Minibinder variants against an Asgard C2 domain-containing protein

The target was a C2 domain-containing protein from the Asgard group, possibly a single domain of it.

Target sequence: MGRRVVKKVYRDTYARGQTDSKEFDDRFIVKLELISMKILEDRDLLGNESELYFRVGRRPAFSGRIPNRGTINMEKNEIFKPLEGLTLYTEFVTMPQGGIISVPFHLFERDPVKNDDEIINIELSIPLGSSDYKIITQNSIKLKLKLSGLKSRH

Starting binder sequence: SLEGEDEEQTKARRLRKVKFKVAEYVAALFSGDPDIYMDAMQMLDIQYIQARKNGMSEEEFLAVMRANGATEDDVRVFLDVKKADMDQ

Modelled complex:
């Protein structure tokens, strides 16, 4: 009880690299972190807040929603900045060094009446063995993300 | 709302929202379902981030959790969840 919150997405994403696994493969940890999120002043809000959530990883058969339930509620000009980043996604991958991994990234706004609005829908890519900051500004929301794919210990 | 508020008024309003949400999520800890328990802990962590941004200290946030019925075991779990989100 009370251990780290674990996202179910690990299992679905692990299977992705199996067809090419050979004697030269290494194990990597692919991790996506939210560094900050800002609602820009020109965002059109029906009420006083956007009710936001992420989905990261492939296909609806995975449950890569952050938060698992509920939303992150933010006003115009508000900044959500976790002290040391908020993990959005982790995937364990076995692939040859230098492989490129792509991570689907979605940001949604909840609508209590209609279907939720998809604000951001992009693919994030990284060569395994590296890490990079990604800055995305779309639909009056600014994100700073950190994507890494670092070699893991056994 | 946003019209005519100064920064201090804005922070105070946002902290009232945090306190309301903390009451909701602390109540969810008592559902008896471990998945709801952990989901509520995640939402408390998110509220903590917003609380700190708006000037509430960790000690003040824990006091709000306790005032709404969180046990010392719940507080210990919350602190573990908060740290574990950073360690991966």
């Amino acid at each position: 009880m009370g251990r780290r919150v674990v996202k179910k997405v690990y299992r679905d994403t692990y299977a992705r690299g199996q067809t090419d696994s050979k004697e030269f493969d290494d194990r990597f940890i692919v991790k996506l972190e939210l560094i900050s999120m800002k609602i820009l002043e020109d965002r059109d809000l029906l009420g006083n807040e956007s009710e936001l959530y992420f989905r990261v990883g492939r296909r609806p058969a995975f449950s890569g929603r952050i938060p698992n339930r509920g939303t992150i509620n933010m006003e115009k000009n508000e900044i959500f900045k976790p002290l040391e980043g908020l993990t959005l996604y982790t995937e364990f991958v076995t692939m040859p060094q230098g492989g490129i991994i792509s991570v689907p990234f979605h940001l949604f706004e909840r609508d209590p009446v209609k279907n939720d609005d998809e604000i951001i829908n992009i693919e994030l890519s990284i060569p395994l063995g590296s890490s990079d900051y990604k800055i995305i500004t779309q639909n009056s929301i600014k994100l700073k993300l950190k994507l890494s794919g670092l070699k893991s210990r056994h | 709302s946003l019209e005519g508020e100064d920064e201090e008024q804005t922070k105070a309003r946002r902290l009232r929202k945090v306190k309301f949400k903390v009451a909701e999520y602390v109540a969810a800890l008592f559902s008896g379902d471990p998945d709801i328990y952990m989901d509520a802990m995640q939402m408390l962590d998110i509220q903590y981030i917003q609380a700190r941004k708006n000037g509430m200290s960790e000690e003040e946030f824990l006091a709000v959790m306790r005032a709404n019925g969180a046990t010392e075991d719940d507080v210990r779990v919350f602190l573990d969840v908060k740290k574990a989100d950073m360690d991966q």

All structures and binding outcomes described here were produced by a model, and none was measured.

1. Q42E+M86N changed two residues of the starting binder, the first template. Q42, in helix 2, lay against target P67 and hydrogen-bonded to the backbone of target N68, while M86, in helix 4, touched target E84. The pair was predicted to weaken binding greatly, and the template was kept. The mutant could not be placed reliably on the target, and neither mutation could be blamed alone.

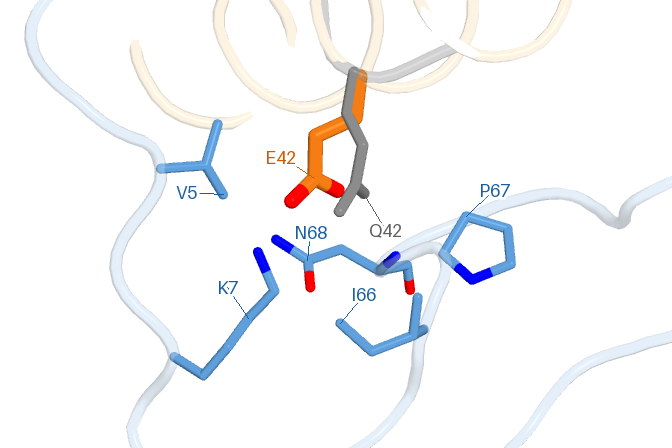
Q42E near target I66, P67 and N68, with the mutant laid onto the template's pose, the old side chain gray, the new one orange and target residues blue. These views use one predicted model apiece and draw its polar contacts as dashes; the text follows the consensus of the predictions, so the two can differ.

2. D35Q+D85N replaced two aspartates with neutral amides. D35, in helix 2, had no stable contact, and the backbone of D85, in helix 4, hydrogen-bonded to target T87. The modelled interaction got much stronger, and this mutant became the template. Q35 grazed target N68, while N85 kept the backbone bond and rested against target L86. The added packing or the reduced negative charge may have helped, but the two mutations were not separated.

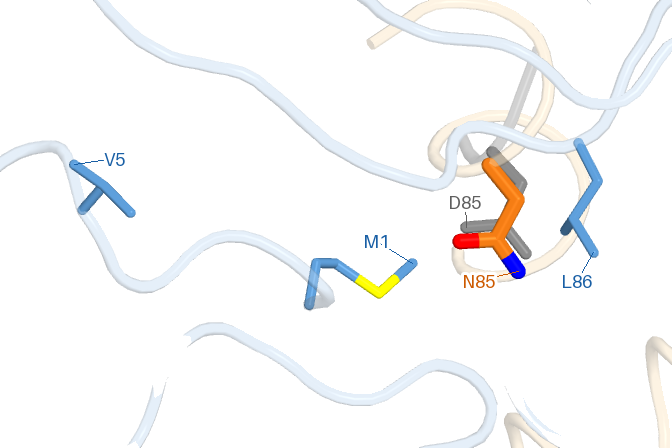
D85N beside target M1, V5 and L86.

3. V81F put an aromatic ring at a helix 4 position that had no lasting contact with the target. The mutant underperformed badly in silico and was dropped. No dependable binding arrangement emerged, so contacts did not explain the loss; the larger side chain may have disturbed the packing around helix 4.

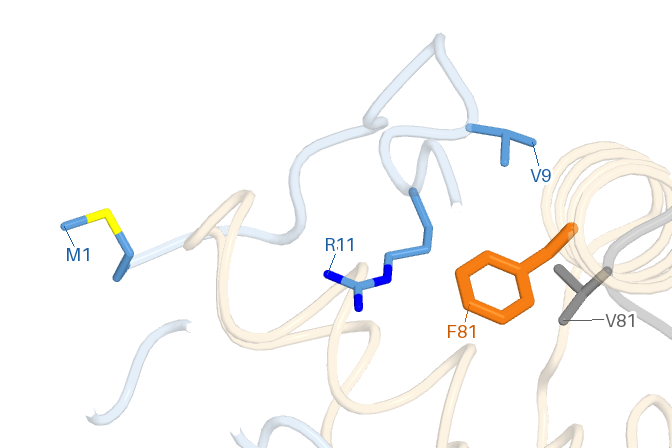
V81F with target M1, V9 and R11.

4. Q88V altered the binder's last residue, whose backbone hydrogen-bonded to target K31. The change was predicted to be neutral, so Q88 stayed. Valine leaned against target K31 without the hydrogen bond, perhaps trading one modest contact for another.

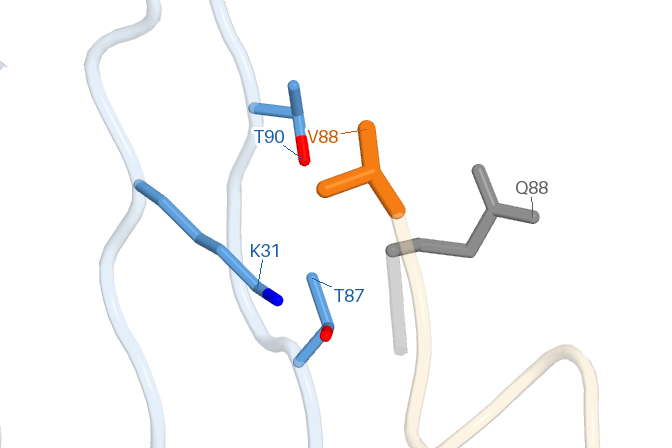
Q88V near target K31, T87 and T90.

5. M86Q exchanged the methionine touching target E84 for a polar side chain of similar length. It was predicted to be strongly deleterious and was not kept. The model found no convincing placement for this mutant. Since mutant 1 also carried an amide here, such side chains may have been poor substitutes for methionine's flexible, nonpolar packing.

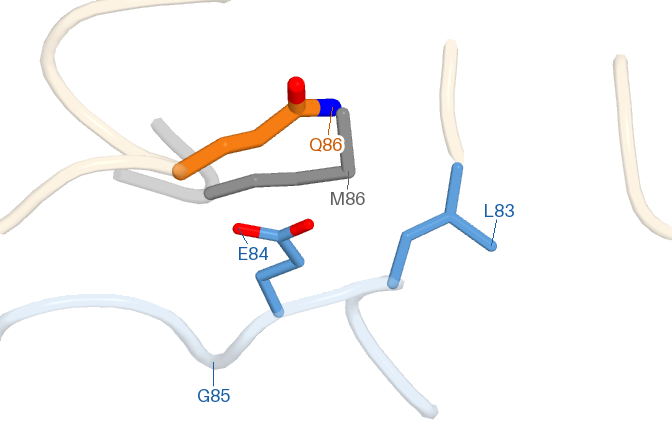
M86Q beside target L83, E84 and G85.

6. F20A removed a ring from helix 1, at a position with no consistent target contact. The mutant outperformed the template in silico and replaced it. A20 made no stable contact either, but binder S1 gained a backbone-to-backbone hydrogen bond with target K76. The effect was probably indirect, perhaps a shift in how helix 1 sat.

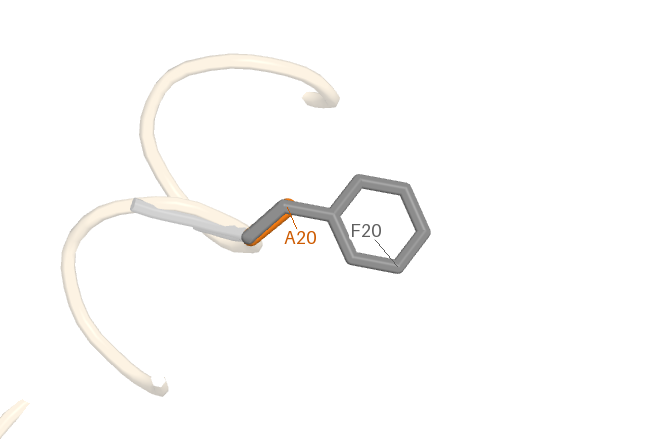
F20A, with no target residue close enough to be drawn.

7. F30Y+D39E added a hydroxyl in helix 1 and lengthened an acid in helix 2. F30 had no stable target contact, whereas D39 nestled against target N68 and R69, forming a hydrogen bond with the first and a salt bridge with the second. The modelled interaction got far weaker, and the template stood. No trustworthy complex was obtained. Glutamate kept the charge but may have been too long to satisfy both partners, although F30Y could also have contributed.

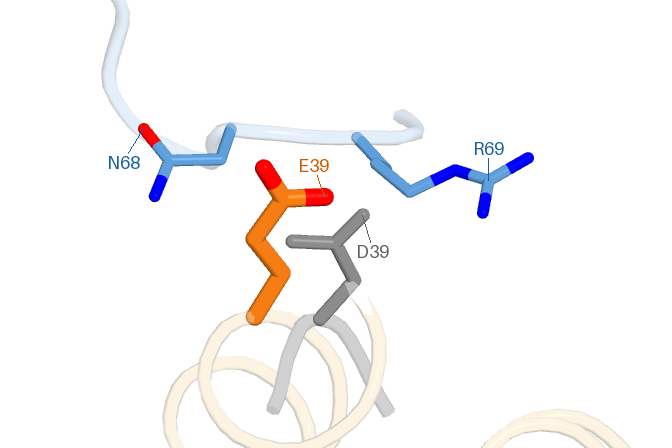
D39E next to target N68 and R69.

8. K17Y replaced a helix 1 lysine that formed salt bridges with target E49 and E75. This was predicted to weaken binding severely, so K17 remained. The mutant's position on the target was uncertain. The likely cause was the loss of positive charge between two acidic loop residues, which tyrosine could not supply.

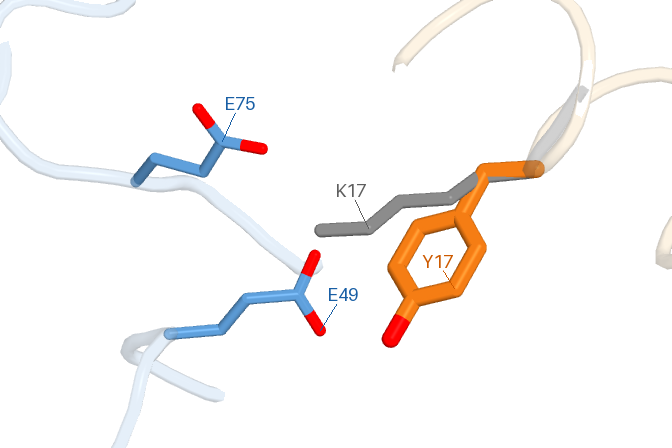
K17Y near target E49 and E75, with the mutant laid onto the template's pose.

9. F30Y+N85I paired the change at the noncontacting F30 with one at N85, whose backbone hydrogen-bonded to that of target T87. The mutant underperformed in silico and was set aside. Y30 made no lasting contact, and I85 only brushed target L86 and T87, without the hydrogen bond. Branched isoleucine may have displaced the backbone, but an effect of F30Y could not be excluded.

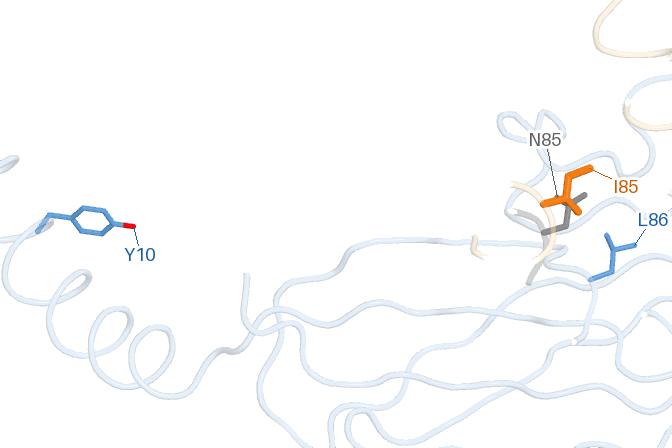
N85I with target Y10 and L86.

10. K53N shortened and neutralized a helix 2 residue that lay against target I79. The mutation was predicted to strengthen binding and entered the template. N53 touched target K81 and hydrogen-bonded to its backbone. New hydrogen bonds also ran from binder Q50 to target E78 and from the backbone of binder N85 to target T87. The short amide seemed well matched to the exposed target backbone, and removing a positive charge near target K81 may have helped too.

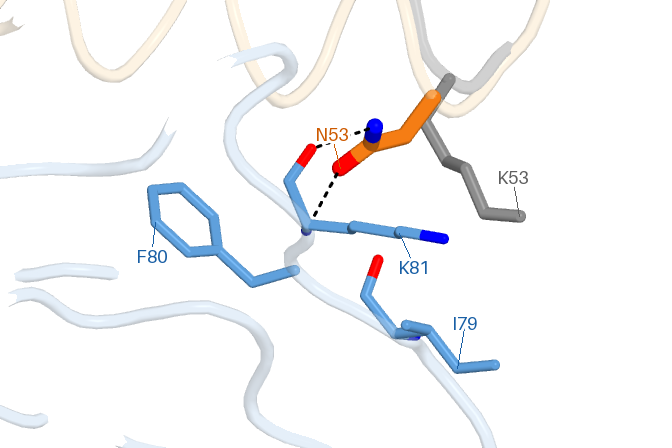
K53N beside target I79, F80 and K81.

11. R14E reversed the charge of a helix 1 arginine that rested on target E75 and E78 and formed a salt bridge with the former. Predicted binding became much weaker, and R14 was retained. The model could not settle on a bound arrangement. Placing an acid beside two target glutamates probably turned attraction into repulsion.

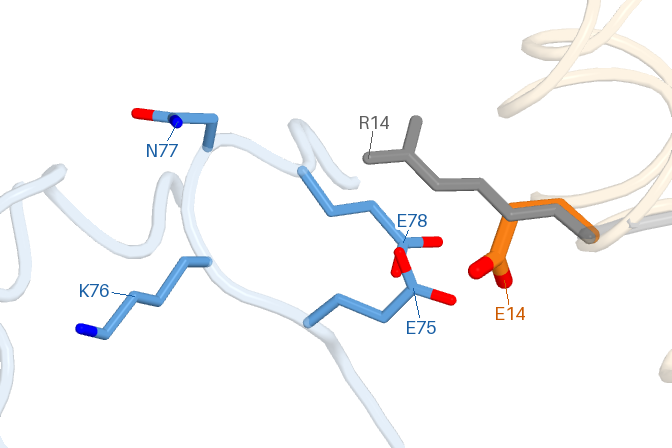
R14E near target E75, K76, N77 and E78, with the mutant laid onto the template's pose.

12. R52Y changed a helix 2 arginine that leaned on target L83. The mutant performed about as well as the template in silico and was not adopted. Y52 kept that contact and binder Y48 joined it, but the backbone of binder M86 lost a hydrogen bond to target K31. The gain and loss may have cancelled.

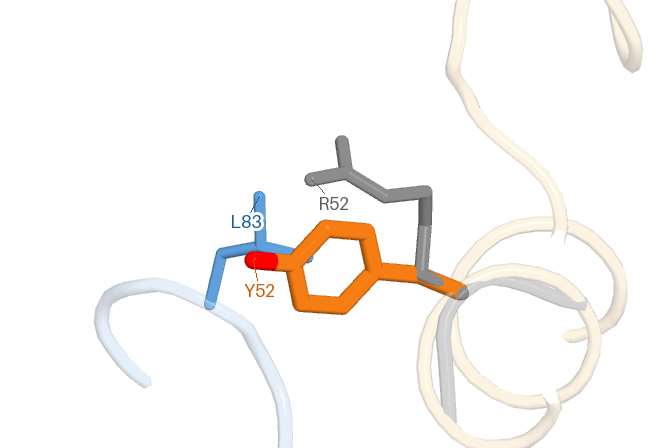
R52Y beside target L83.

13. N53W+M86R replaced N53, which bonded to the backbone of target K81, and M86, which touched target E84 and bonded through its own backbone to target K31. The modelled interaction was essentially unchanged, and the template was kept. W53 lay against target I79 and K81, while R86 only skimmed target K31, E84, G85 and T87. Binder I49 gained contact with target L86, and binder R52 left target L83. New packing may have offset the lost hydrogen bonds, and arginine's charge near target E84 might have suited position 86 better than the amides did.

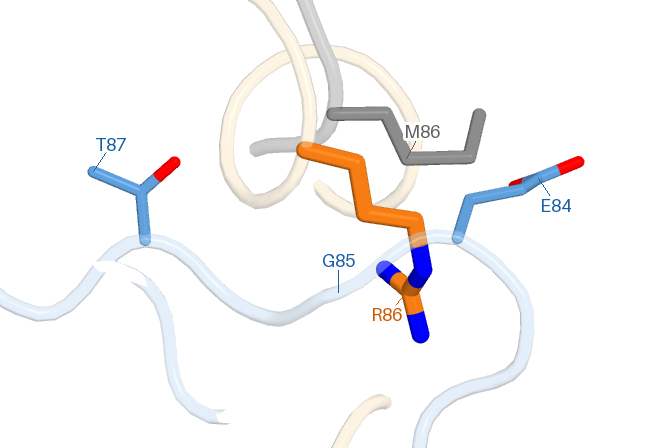
M86R near target E84, G85 and T87.

14. I36K+Q42E introduced opposite charges into helix 2. I36 had no stable target contact, while Q42 touched target P67 and bonded to the backbone of target N68. The pair was predicted to be neutral and was not carried forward. K36 stayed free of lasting contacts, E42 kept both of glutamine's, and binder Y48 and R52 engaged target E84 through a hydrogen bond and a salt bridge, respectively. This suggested that M86N was the larger problem in mutant 1, although both the template and the accompanying mutation differed.

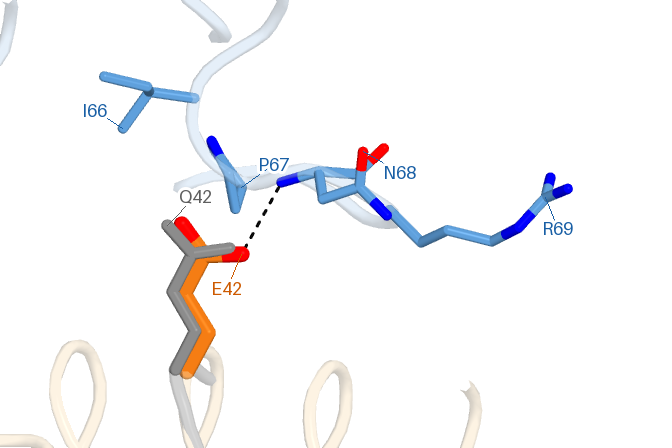
Q42E with target I66, P67, N68 and R69.

15. Q88I returned to the terminal glutamine, which now only grazed target K31, T87 and T90. Predicted binding hardly moved, and the template stayed. I88 made no persistent contact. As with valine, the result suggested that this side chain contributed little.

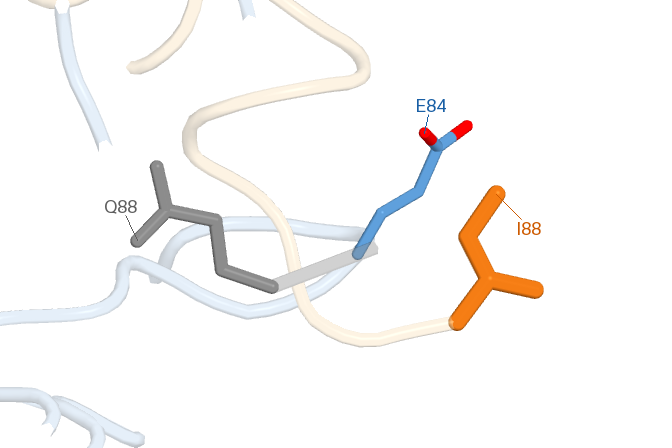
Q88I near target E84, with the template laid onto the mutant's pose.

The best design overall was mutant 10, which carried F20A+D35Q+K53N+D85N and far outperformed the starting binder in silico, with a confidently modelled interface.

Final binder sequence: SLEGEDEEQTKARRLRKVKAKVAEYVAALFSGDPQIYMDAMQMLDIQYIQARNNGMSEEEFLAVMRANGATEDDVRVFLDVKKANMDQ

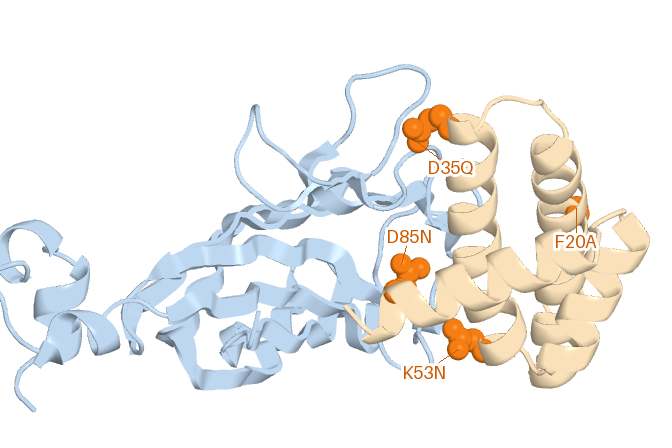
The whole final complex, with the target pale blue, the binder pale orange and the side chains that differ from the start as orange spheres.

The predictions favored positive side chains on helix 1, where binder R13, R14 and K17 faced the target's acidic E49, E75 and E78. On helix 2, nonpolar M43, I46 and I49 covered target P67, I72, F80 and P82, although these binder positions were never varied. Polar binder residues flanked that patch: a short acid at 39 for target N68 and R69, glutamine or possibly glutamate at 42, and amides at 50 and 53 for the backbone of target N73 and K81. On helix 4, the favored residues were N85 and M86, with their backbones bonded to target T87 and K31.

The predictions also favored alanine at binder position 20 and amides over acids at 35 and 85 taken together, while 52 and 88 tolerated the changes tried. They argued against an acid at 14, an uncharged ring at 17, phenylalanine at 81 and an amide at 86. D39E and N85I were disfavored with less certainty, since each was tried only alongside F30Y.